The YdhG-like domain-containing protein poses a mixed chemical problem: its site combines aromatic and aliphatic side chains with numerous lysines and arginines. A binder has to cover the nonpolar surface while accommodating the charges around it. The starting design is a helical minibinder of 68 residues. All structures and outcomes here come from a structure prediction model and have not been tested experimentally.

Target sequence: MPASIYTEKSVKPDDAMLAYDLSGTKPYLDKIAAFIEREYGDCSPEWHFYNKKSGWILKMGAKTRNVLFIVPCPNYFETVFTFGDKAAALIFNSNLPDSIKKDLSEAKKYAEGQTIRIEARTDADLDNILEMIRIKLMN

Starting binder: MKTLKERLEENPEEFRDMFEDILALMAIAGGSITPEEAVRQYLKDDDDEDEIELAIELFKEKLKEKNQ

Predicted starting complex, target first:
């Protein structure tokens, strides 16, 4: 099954589609974009259909760097981060939940970093995602 | 227009950002795509097969450096 709910290459997602499908979690996505723009410079959202396994995913960057991918799901979304060694160390020493630290410790380790996926379903999820964005952009 | 090799030599941080994105793409695809497939899907706008093959070689070398 494709990662994204948007599986048709010929139909690029728009904000109305996101509002409908993400439902009550759409405000979390809006807050993430606003946070990046306010704190780090212009937020640069780009939709990409890289392959049928991913479907349409949203690449979100700050002025100077890619930050995360957003994978739209039914009534929620996933955030996907790749952290290098310095950022990973900051995560392990942070107040982020043990579940996130466990996911990171179990993620396959490459020279360029480790990738984790965090669901955005609740206010607490948003708080964790914003902290992870801060850590990514510091390193 | 500069080649991929020239861009990578001039801007090593762009190389890091590119490979971070490719790693994320592989994770999103659930491990169902090979490193070669991931690079090709990420760089699909490039016309030069030699540059694509170079990127694949570089990414595969990076994967080997810390396979733990």
């Amino acid at each position: 099954m494709p990662a994204s709910i948007y599986t048709e290459k010929s139909v690029k997602p728009d904000d109305a589609m996101l509002a409908y499908d993400l439902s009550g979690t759409k405000p979390y996505l809006d807050k993430i974009a606003a946070f990046i723009e306010r704190e780090y410079g212009d937020c640069s959202p780009e939709w990409h259909f890289y392959n049928k396994k991913s479907g349409w995913i949203l690449k979100m960057g700050a002025k100077t760097r890619n930050v995360l991918f957003i994978v739209p799901c039914p009534n929620y979304f996933e955030t996907v981060f790749t952290f290098g060694d310095k950022a990973a160390a900051l995560i392990f020493n942070s107040n982020l939940p043990d579940s996130i630290k466990k996911d990171l410790s179990e993620a396959k380790k490459y020279a360029e970093g480790q990738t984790i996926r965090i669901e955005a379903r609740t206010d607490a999820d948003l708080d964790n995602i914003l902290e992870m964005i801060r850590i990514k952009l510091m390193n | 227009m500069k080649t991929l090799k020239e861009r990578l030599e001039e801007n090593p941080e762009e190389f890091r950002d590119m490979f971070e994105d490719i790693l994320a793409l592989m994770a999103i695809a659930g491990g169902s795509i090979t490193p070669e497939e991931a690079v090709r899907q990420y760089l699909k706008d490039d016309d030069d097969e030699d540059e694509i093959e170079l990127a694949i070689e570089l990414f595969k070398e990076k994967l080997k450096e810390k396979n733990q």

Each candidate is compared with the parent sequence, the best design up to that point. Edits always refer to the binder.

## Candidate 1

L23N alters helix 2, where binder Leu23 rests against target Thr82, Tyr110 and Glu112. Introduced into this binder, the edit is predicted to be roughly neutral, and it is not kept. Asn23 retains only Tyr110, but binder Phe59 and Leu63 reach target Ala111, which may compensate.

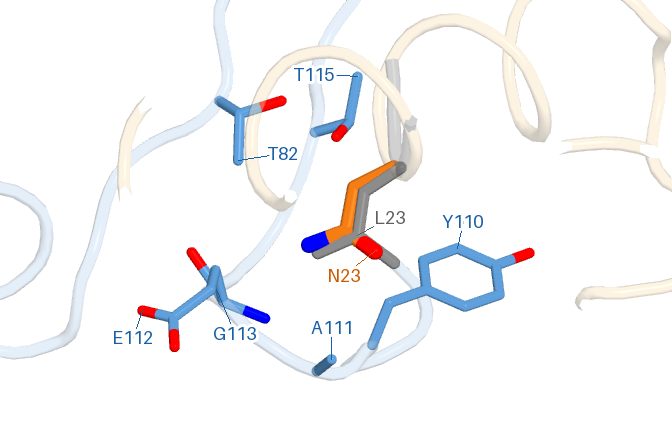
L23N near target Thr82, Tyr110 and Glu112, with the old side chain gray, the new one orange and target residues blue. Throughout, dashed lines are the polar contacts of just the one model drawn; a bond that most other predictions lack is treated as absent in the text.

## Candidate 2

In E20Q+L25E+L63P, the first edit replaces a glutamate salt-bridged to target Arg65 and Lys136. Binder Leu25 lies on target Tyr50, and binder Leu63, in helix 4, on target Tyr110. With these edits, the binder is expected to bind worse, so the parent sequence stands. The pose shifts, Gln20 trades its salt bridges for hydrogen bonds, and Pro63 loses contact. Glu25 puts a charge against target Tyr50 and Phe69, a plausible cost, as is proline in a helix.

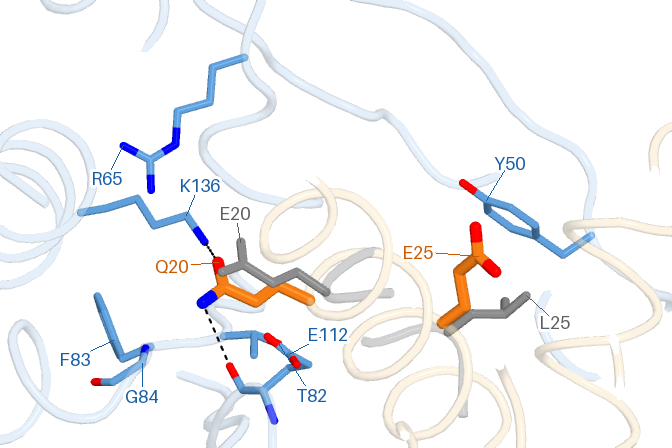
E20Q and L25E with target Tyr50, Arg65, Thr82, Glu112 and Lys136.

## Candidate 3

D17E+D21E+N67L lengthens two helix 2 aspartates, which pair with target Arg65 and Lys59 respectively, and replaces a loop asparagine that grazes target Lys108. The computed annotation is affinity-reducing, and the edits are dropped. Glu17 loses its salt bridge, while Glu21 keeps Lys59 but loses a hydrogen bond to target Asn66. Leu67 finds no lasting partner. The longer acids may fit this polar patch poorly.

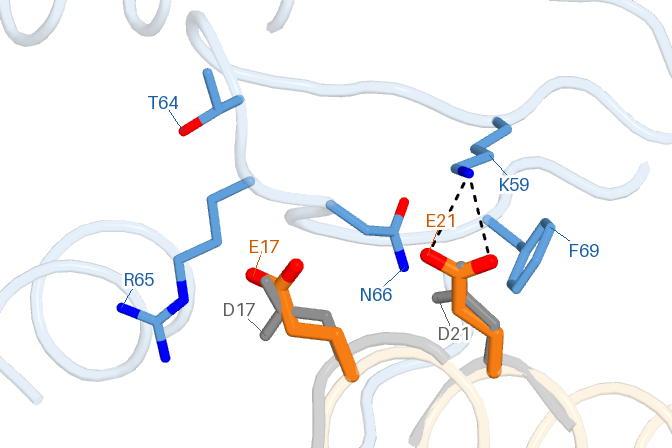
D21E and D17E with target Lys59, Arg65, Asn66 and Phe69.

## Candidate 4

N67P changes only the binder asparagine that brushes target Lys108, just past helix 4. The edit is a predicted improvement for binding and enters the parent sequence. Pro67 sits against target Lys109, and binder Lys62 adds packing on target Glu112, although binder Lys66 leaves target Tyr110 and Ala111. Proline may help by restraining the tail.

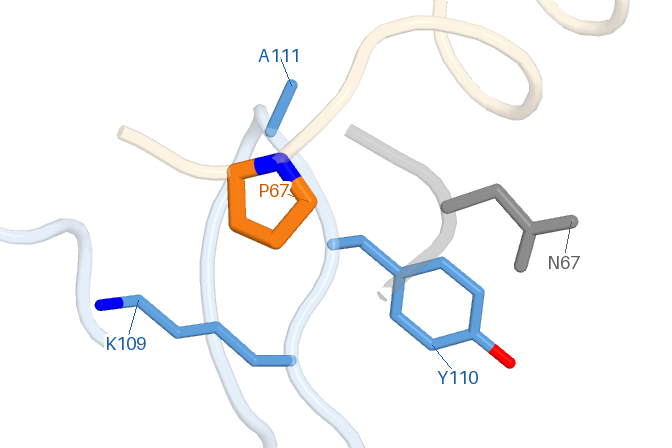
N67P near target Lys109, Tyr110 and Ala111, with the old binder laid onto the new pose.

## Candidate 5

D17N+M18F+Q41S+K62R spans three helices. Binder Asp17 pairs with target Arg65, and binder Met18 has no steady partner. Binder Gln41, in helix 3, meets target Tyr50 and Asn51, and binder Lys62 pairs with target Glu112. If these edits are made, the binder is predicted to bind better, and all four are carried forward.

Asn17 hydrogen-bonds to Arg65 and to the backbone of target Thr64 and Asn66, and binder Glu13 gains a bond to Thr64. Ser41 and Arg62 preserve the earlier contacts, while Phe18 makes none. Because an amide can both donate and accept hydrogen bonds, Asn17 is a plausible contributor, though its effect is not isolated.

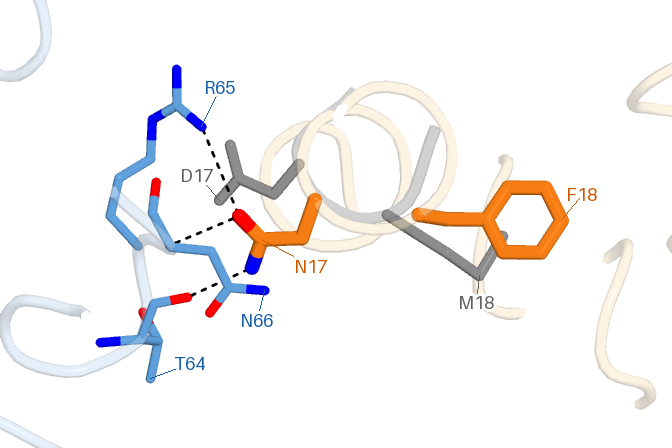
D17N and M18F with target Thr64, Arg65 and Asn66.

## Candidate 6

E20Q alone removes the charge that pairs with target Arg65 and Lys136. The edit is computed to be about affinity-neutral and is not retained here. Gln20 still bonds to the backbone of target Thr82 and now hydrogen-bonds to Lys136 and the backbone of target Glu112. These bonds apparently make up for the salt bridges.

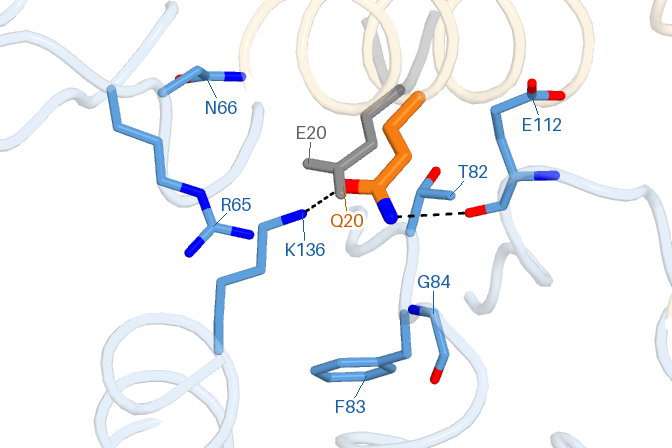
E20Q with target Arg65, Thr82, Glu112 and Lys136.

## Candidate 7

N17S+S32A+L63N replaces the asparagine bonded to target Thr64, Arg65 and Asn66, a loop serine skimming target Lys53, and the leucine on target Tyr110. The combination is a predicted setback for binding and is discarded. Ala32 packs against Lys53, and Asn63 adds a bond to the backbone of target Ala111. Ser17, however, seems too short to sustain the hydrogen bonds, and binder Glu13 also loses Thr64.

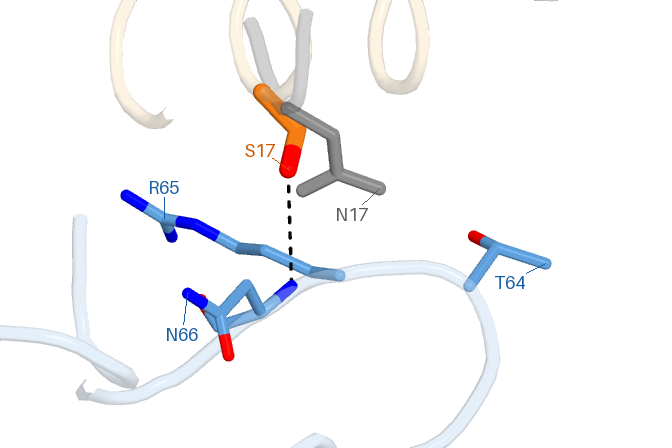
N17S with target Thr64, Arg65 and Asn66.

## Candidate 8

E20Q+S41D+L54E+P67A changes the glutamate between target Arg65 and Lys136, the serine at target Tyr50 and Asn51, a helix 4 leucine off the interface, and the proline on target Lys109 and Tyr110. With these edits, modelled binding is weaker, and the parent sequence is unchanged. Gln20 bonds as in candidate 6, Asp41 keeps the serine's partners, Glu54 touches nothing steadily, and Ala67 retains only Lys109. Since E20Q alone is neutral, the cost probably involves the other edits, perhaps the loss of proline's rigidity.

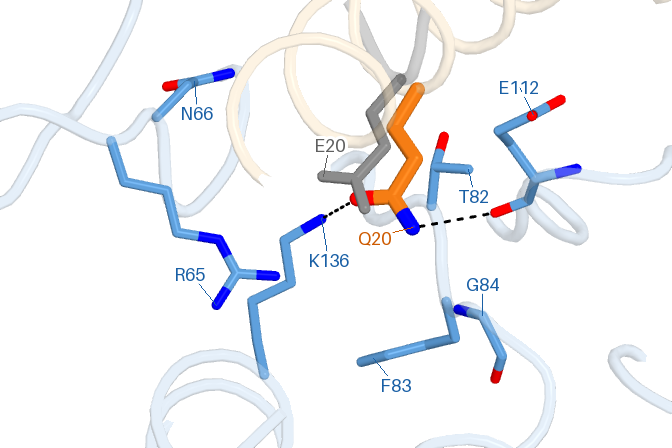
E20Q among target Arg65, Thr82, Glu112 and Lys136.

## Candidate 9

E13D+N17F+I28L+R62V replaces both binder residues that hydrogen-bond to target Thr64. It also changes binder Ile28, set against target Ser54, Phe69, Val71 and Val80, and binder Arg62, paired with target Glu112. The predicted annotation is affinity-reducing, and nothing is kept. Leu28 preserves the nonpolar contacts, but Asp13 disengages, Phe17 merely leans on target Arg65, and Val62 cannot form a salt bridge. The lost polar interactions are the likeliest cause.

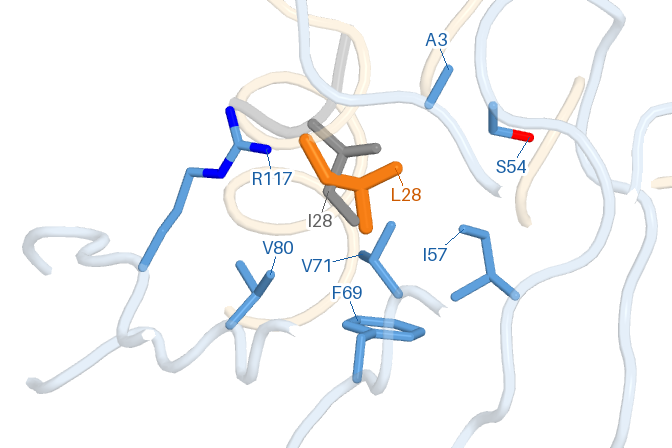
I28L with target Ser54, Ile57, Phe69, Val71 and Val80.

## Candidate 10

S32G removes a loop side chain that only skims target Lys53. The edit is expected to be a neutral change for binding and is set aside. Gly32 has the same marginal contact, suggesting that the serine contributes little.

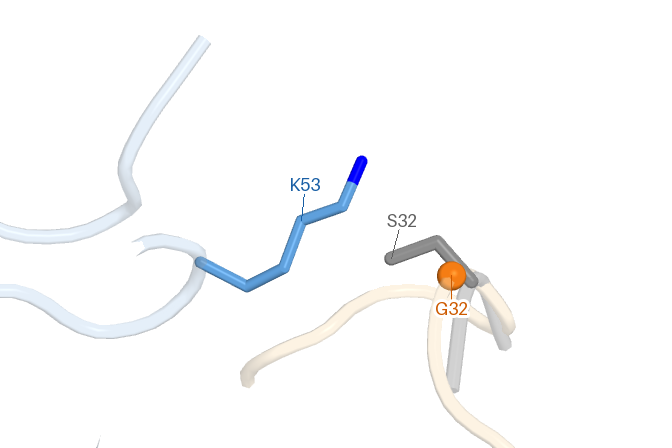
S32G beside target Lys53.

## Candidate 11

E13D+F15Q+E20Q lies entirely in helix 2. Binder Glu13 contacts target Thr64 and Arg65, binder Phe15 grazes target Glu112, and binder Glu20 pairs with target Arg65 and Lys136. If these edits are made, the binder is predicted to bind better, and this candidate becomes the parent sequence.

Asp13 holds Thr64 and Arg65, unlike in candidate 9, perhaps because binder Asn17 is present. Gln20 bonds to Lys136 and the backbone of target Thr82 and Glu112, while Gln15 has no steady partner. Binder Leu23 and Leu25 gain packing on target Glu112 and Phe69 respectively. E20Q alone is neutral, so the gain seems to require at least one of its companions.

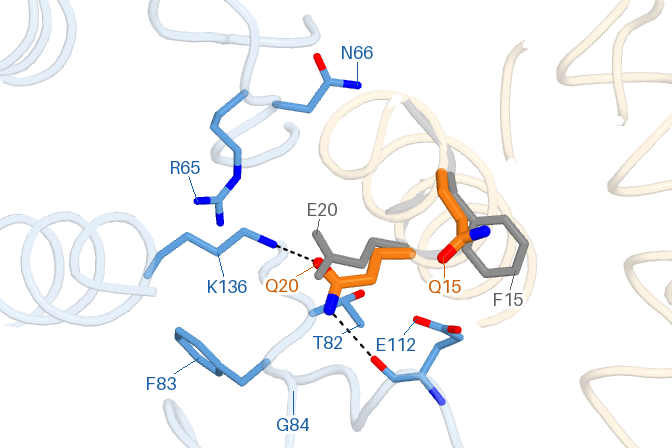
E20Q and F15Q with target Arg65, Thr82, Glu112 and Lys136.

## Candidate 12

E65R reverses the charge of a binder tail residue that brushes target Ala111. Its computed annotation is affinity-neutral, and it is not adopted. The new arginine remains just as peripheral, which probably explains why its charge matters little.

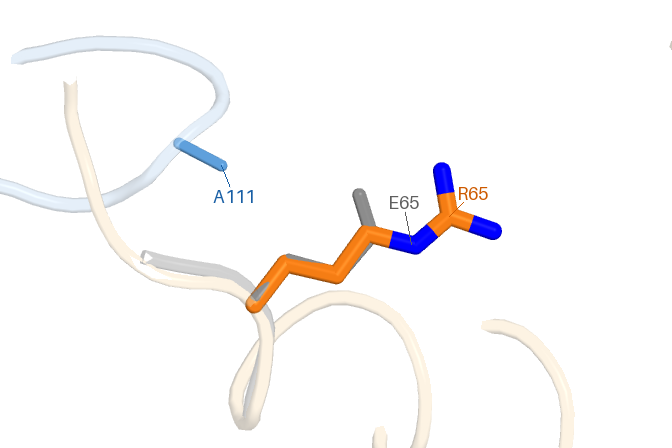
E65R beside target Ala111.

## Candidate 13

L23P+Y42F+Q68E replaces the leucine on target Thr82, Tyr110 and Glu112, a helix 3 tyrosine loosely near target Tyr50, Lys59 and Asn66, and the terminal glutamine grazing target Asp85 and Lys109. Together they are a large predicted setback and are discarded. Phe42 packs against target Tyr50 and Phe69, and Glu68 stays marginal. Pro23 keeps only Tyr110, as the tolerated asparagine of candidate 1 does, so distortion of helix 2 is a likelier explanation than lost packing.

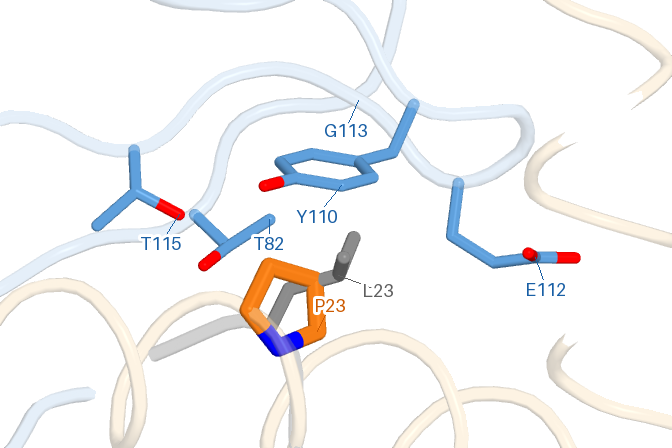
L23P with target Thr82, Tyr110 and Glu112.

## Candidate 14

R16H+Q20W+L25W+I33W alters binder Arg16 beside target Arg65, binder Gln20 at target Thr82, Glu112 and Lys136, binder Leu25 on target Tyr50 and Phe69, and binder Ile33 on target Lys53. With these edits, the binder is expected to bind far worse, and the parent sequence stays. His16 makes little contact, Trp20 loses the Lys136 hydrogen bond, Trp25 adds target Ile57, and Trp33 moves to target Asn51. Binder Lys44 loses target His48, suggesting that the bulky rings disturb the surrounding fit.

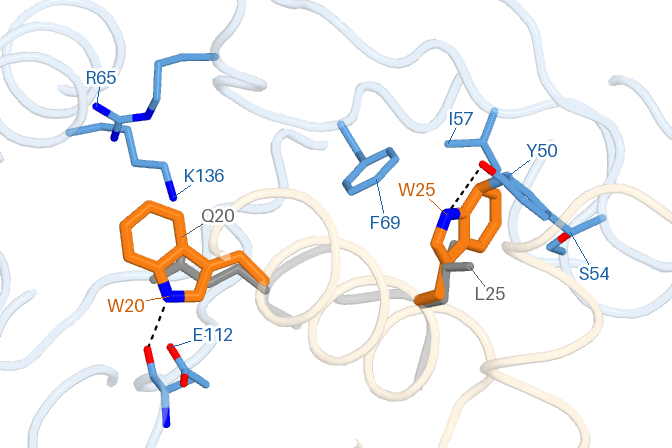
Q20W and L25W with target Tyr50, Ile57, Phe69, Glu112 and Lys136.

## Candidate 15

N17L+A24L+L63V+P67F replaces the asparagine bonded to the backbone of target Thr64 and Asn66, an alanine facing target Phe69, the leucine on target Tyr110, and the proline on target Lys109. The set is computed to be strongly affinity-reducing and is dropped. Leu17 forms no hydrogen bonds, binder Asp13 disengages, and Phe67 loses contact, while Val63 keeps Tyr110. Leu24 adds target Val80, Phe81 and Thr82, but its bulk may crowd the helix against these strands.

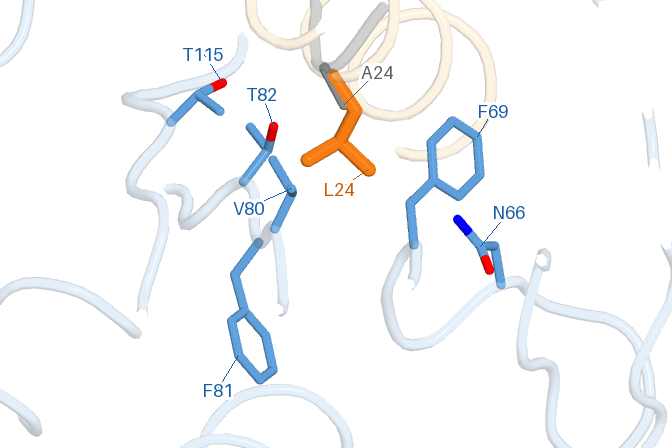
A24L with target Phe69, Val80, Phe81 and Thr82.

## Candidate 16

R16L+L23P+S41L+P67A changes the arginine beside target Arg65, the leucine on target Thr82, Tyr110 and Glu112, the serine bonded to target Asn51, and the proline on target Lys109. In the model this is a major setback for binding, so none is retained. Leu16 still meets Arg65, Leu41 loses the hydrogen bond, and Ala67 disengages. Pro23 again holds only Tyr110, and binder Ala27 leaves target Thr115, consistent with a disturbed helix.

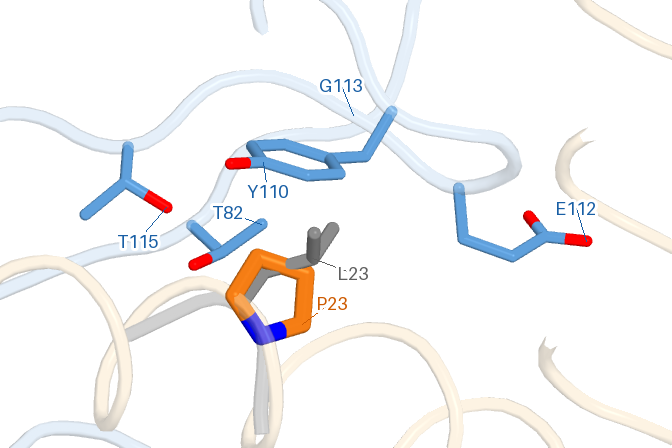
L23P among target Thr82, Tyr110, Glu112 and Thr115.

## Candidate 17

D13L+A24G+L25M+A27M affects helix 2. Binder Asp13 bonds to target Thr64, binder Ala24 and Leu25 cover target Phe69, and binder Ala27 meets target Thr115 and Arg117. If these edits are made, predicted binding is much worse, and they are not kept. Met25 preserves the leucine's contacts and Met27 adds target Ile116, but Leu13 loses the hydrogen bond and Gly24 hardly reaches the surface. Glycine may also loosen the helix, though the four effects cannot be separated.

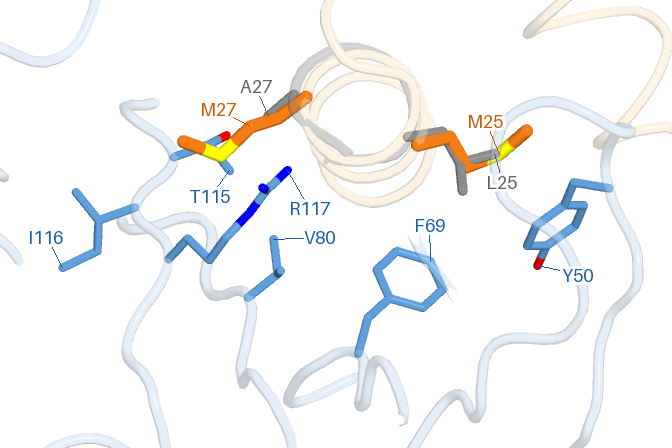
A27M and L25M with target Tyr50, Phe69, Thr115, Ile116 and Arg117.

## The resulting design

Candidate 11 is the best overall, with a confidently predicted interface and far better computed binding than the start. It carries E13D+F15Q+D17N+M18F+E20Q+Q41S+K62R+N67P.

Final binder: MKTLKERLEENPDEQRNFFQDILALMAIAGGSITPEEAVRSYLKDDDDEDEIELAIELFKERLKEKPQ

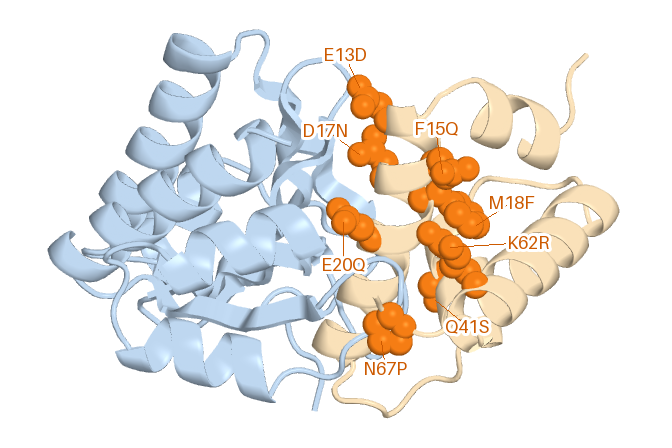
The whole final complex, with the target pale blue, the binder pale orange and side chains that differ from the start as orange spheres.

The predictions favor an unbroken helix 2 as the main binding element. Its nonpolar face places Ala24, Leu25 and Ile28 on the target patch around Tyr50, Ile57, Phe69, Val71 and Val80, with binder Ala27 against target Thr115. Its polar end favors closely fitted hydrogen bonds: binder Asp13 and Asn17 at target Thr64 and Asn66, binder Asp21 at Asn66, and binder Gln20 or Glu20 at target Thr82 and Lys136.

At the edges, the predictions favor a hydrogen-bonding residue at binder position 41 for target Asn51, a positive charge at binder position 62 for target Glu112, and binder Leu63 and Pro67 against target Tyr110 and Lys109. Binder positions 32 and 65 tolerate the single edits tried, as does position 23 with asparagine.

The predictions disfavor proline within the helices, nonpolar residues at binder positions 13 and 17, and a charge at position 25. Tryptophan at binder positions 20, 25 and 33, and either leucine or glycine at position 24, also appear only in weaker candidates. These cautions rest on combined edits, so the cost of each individual change remains an inference.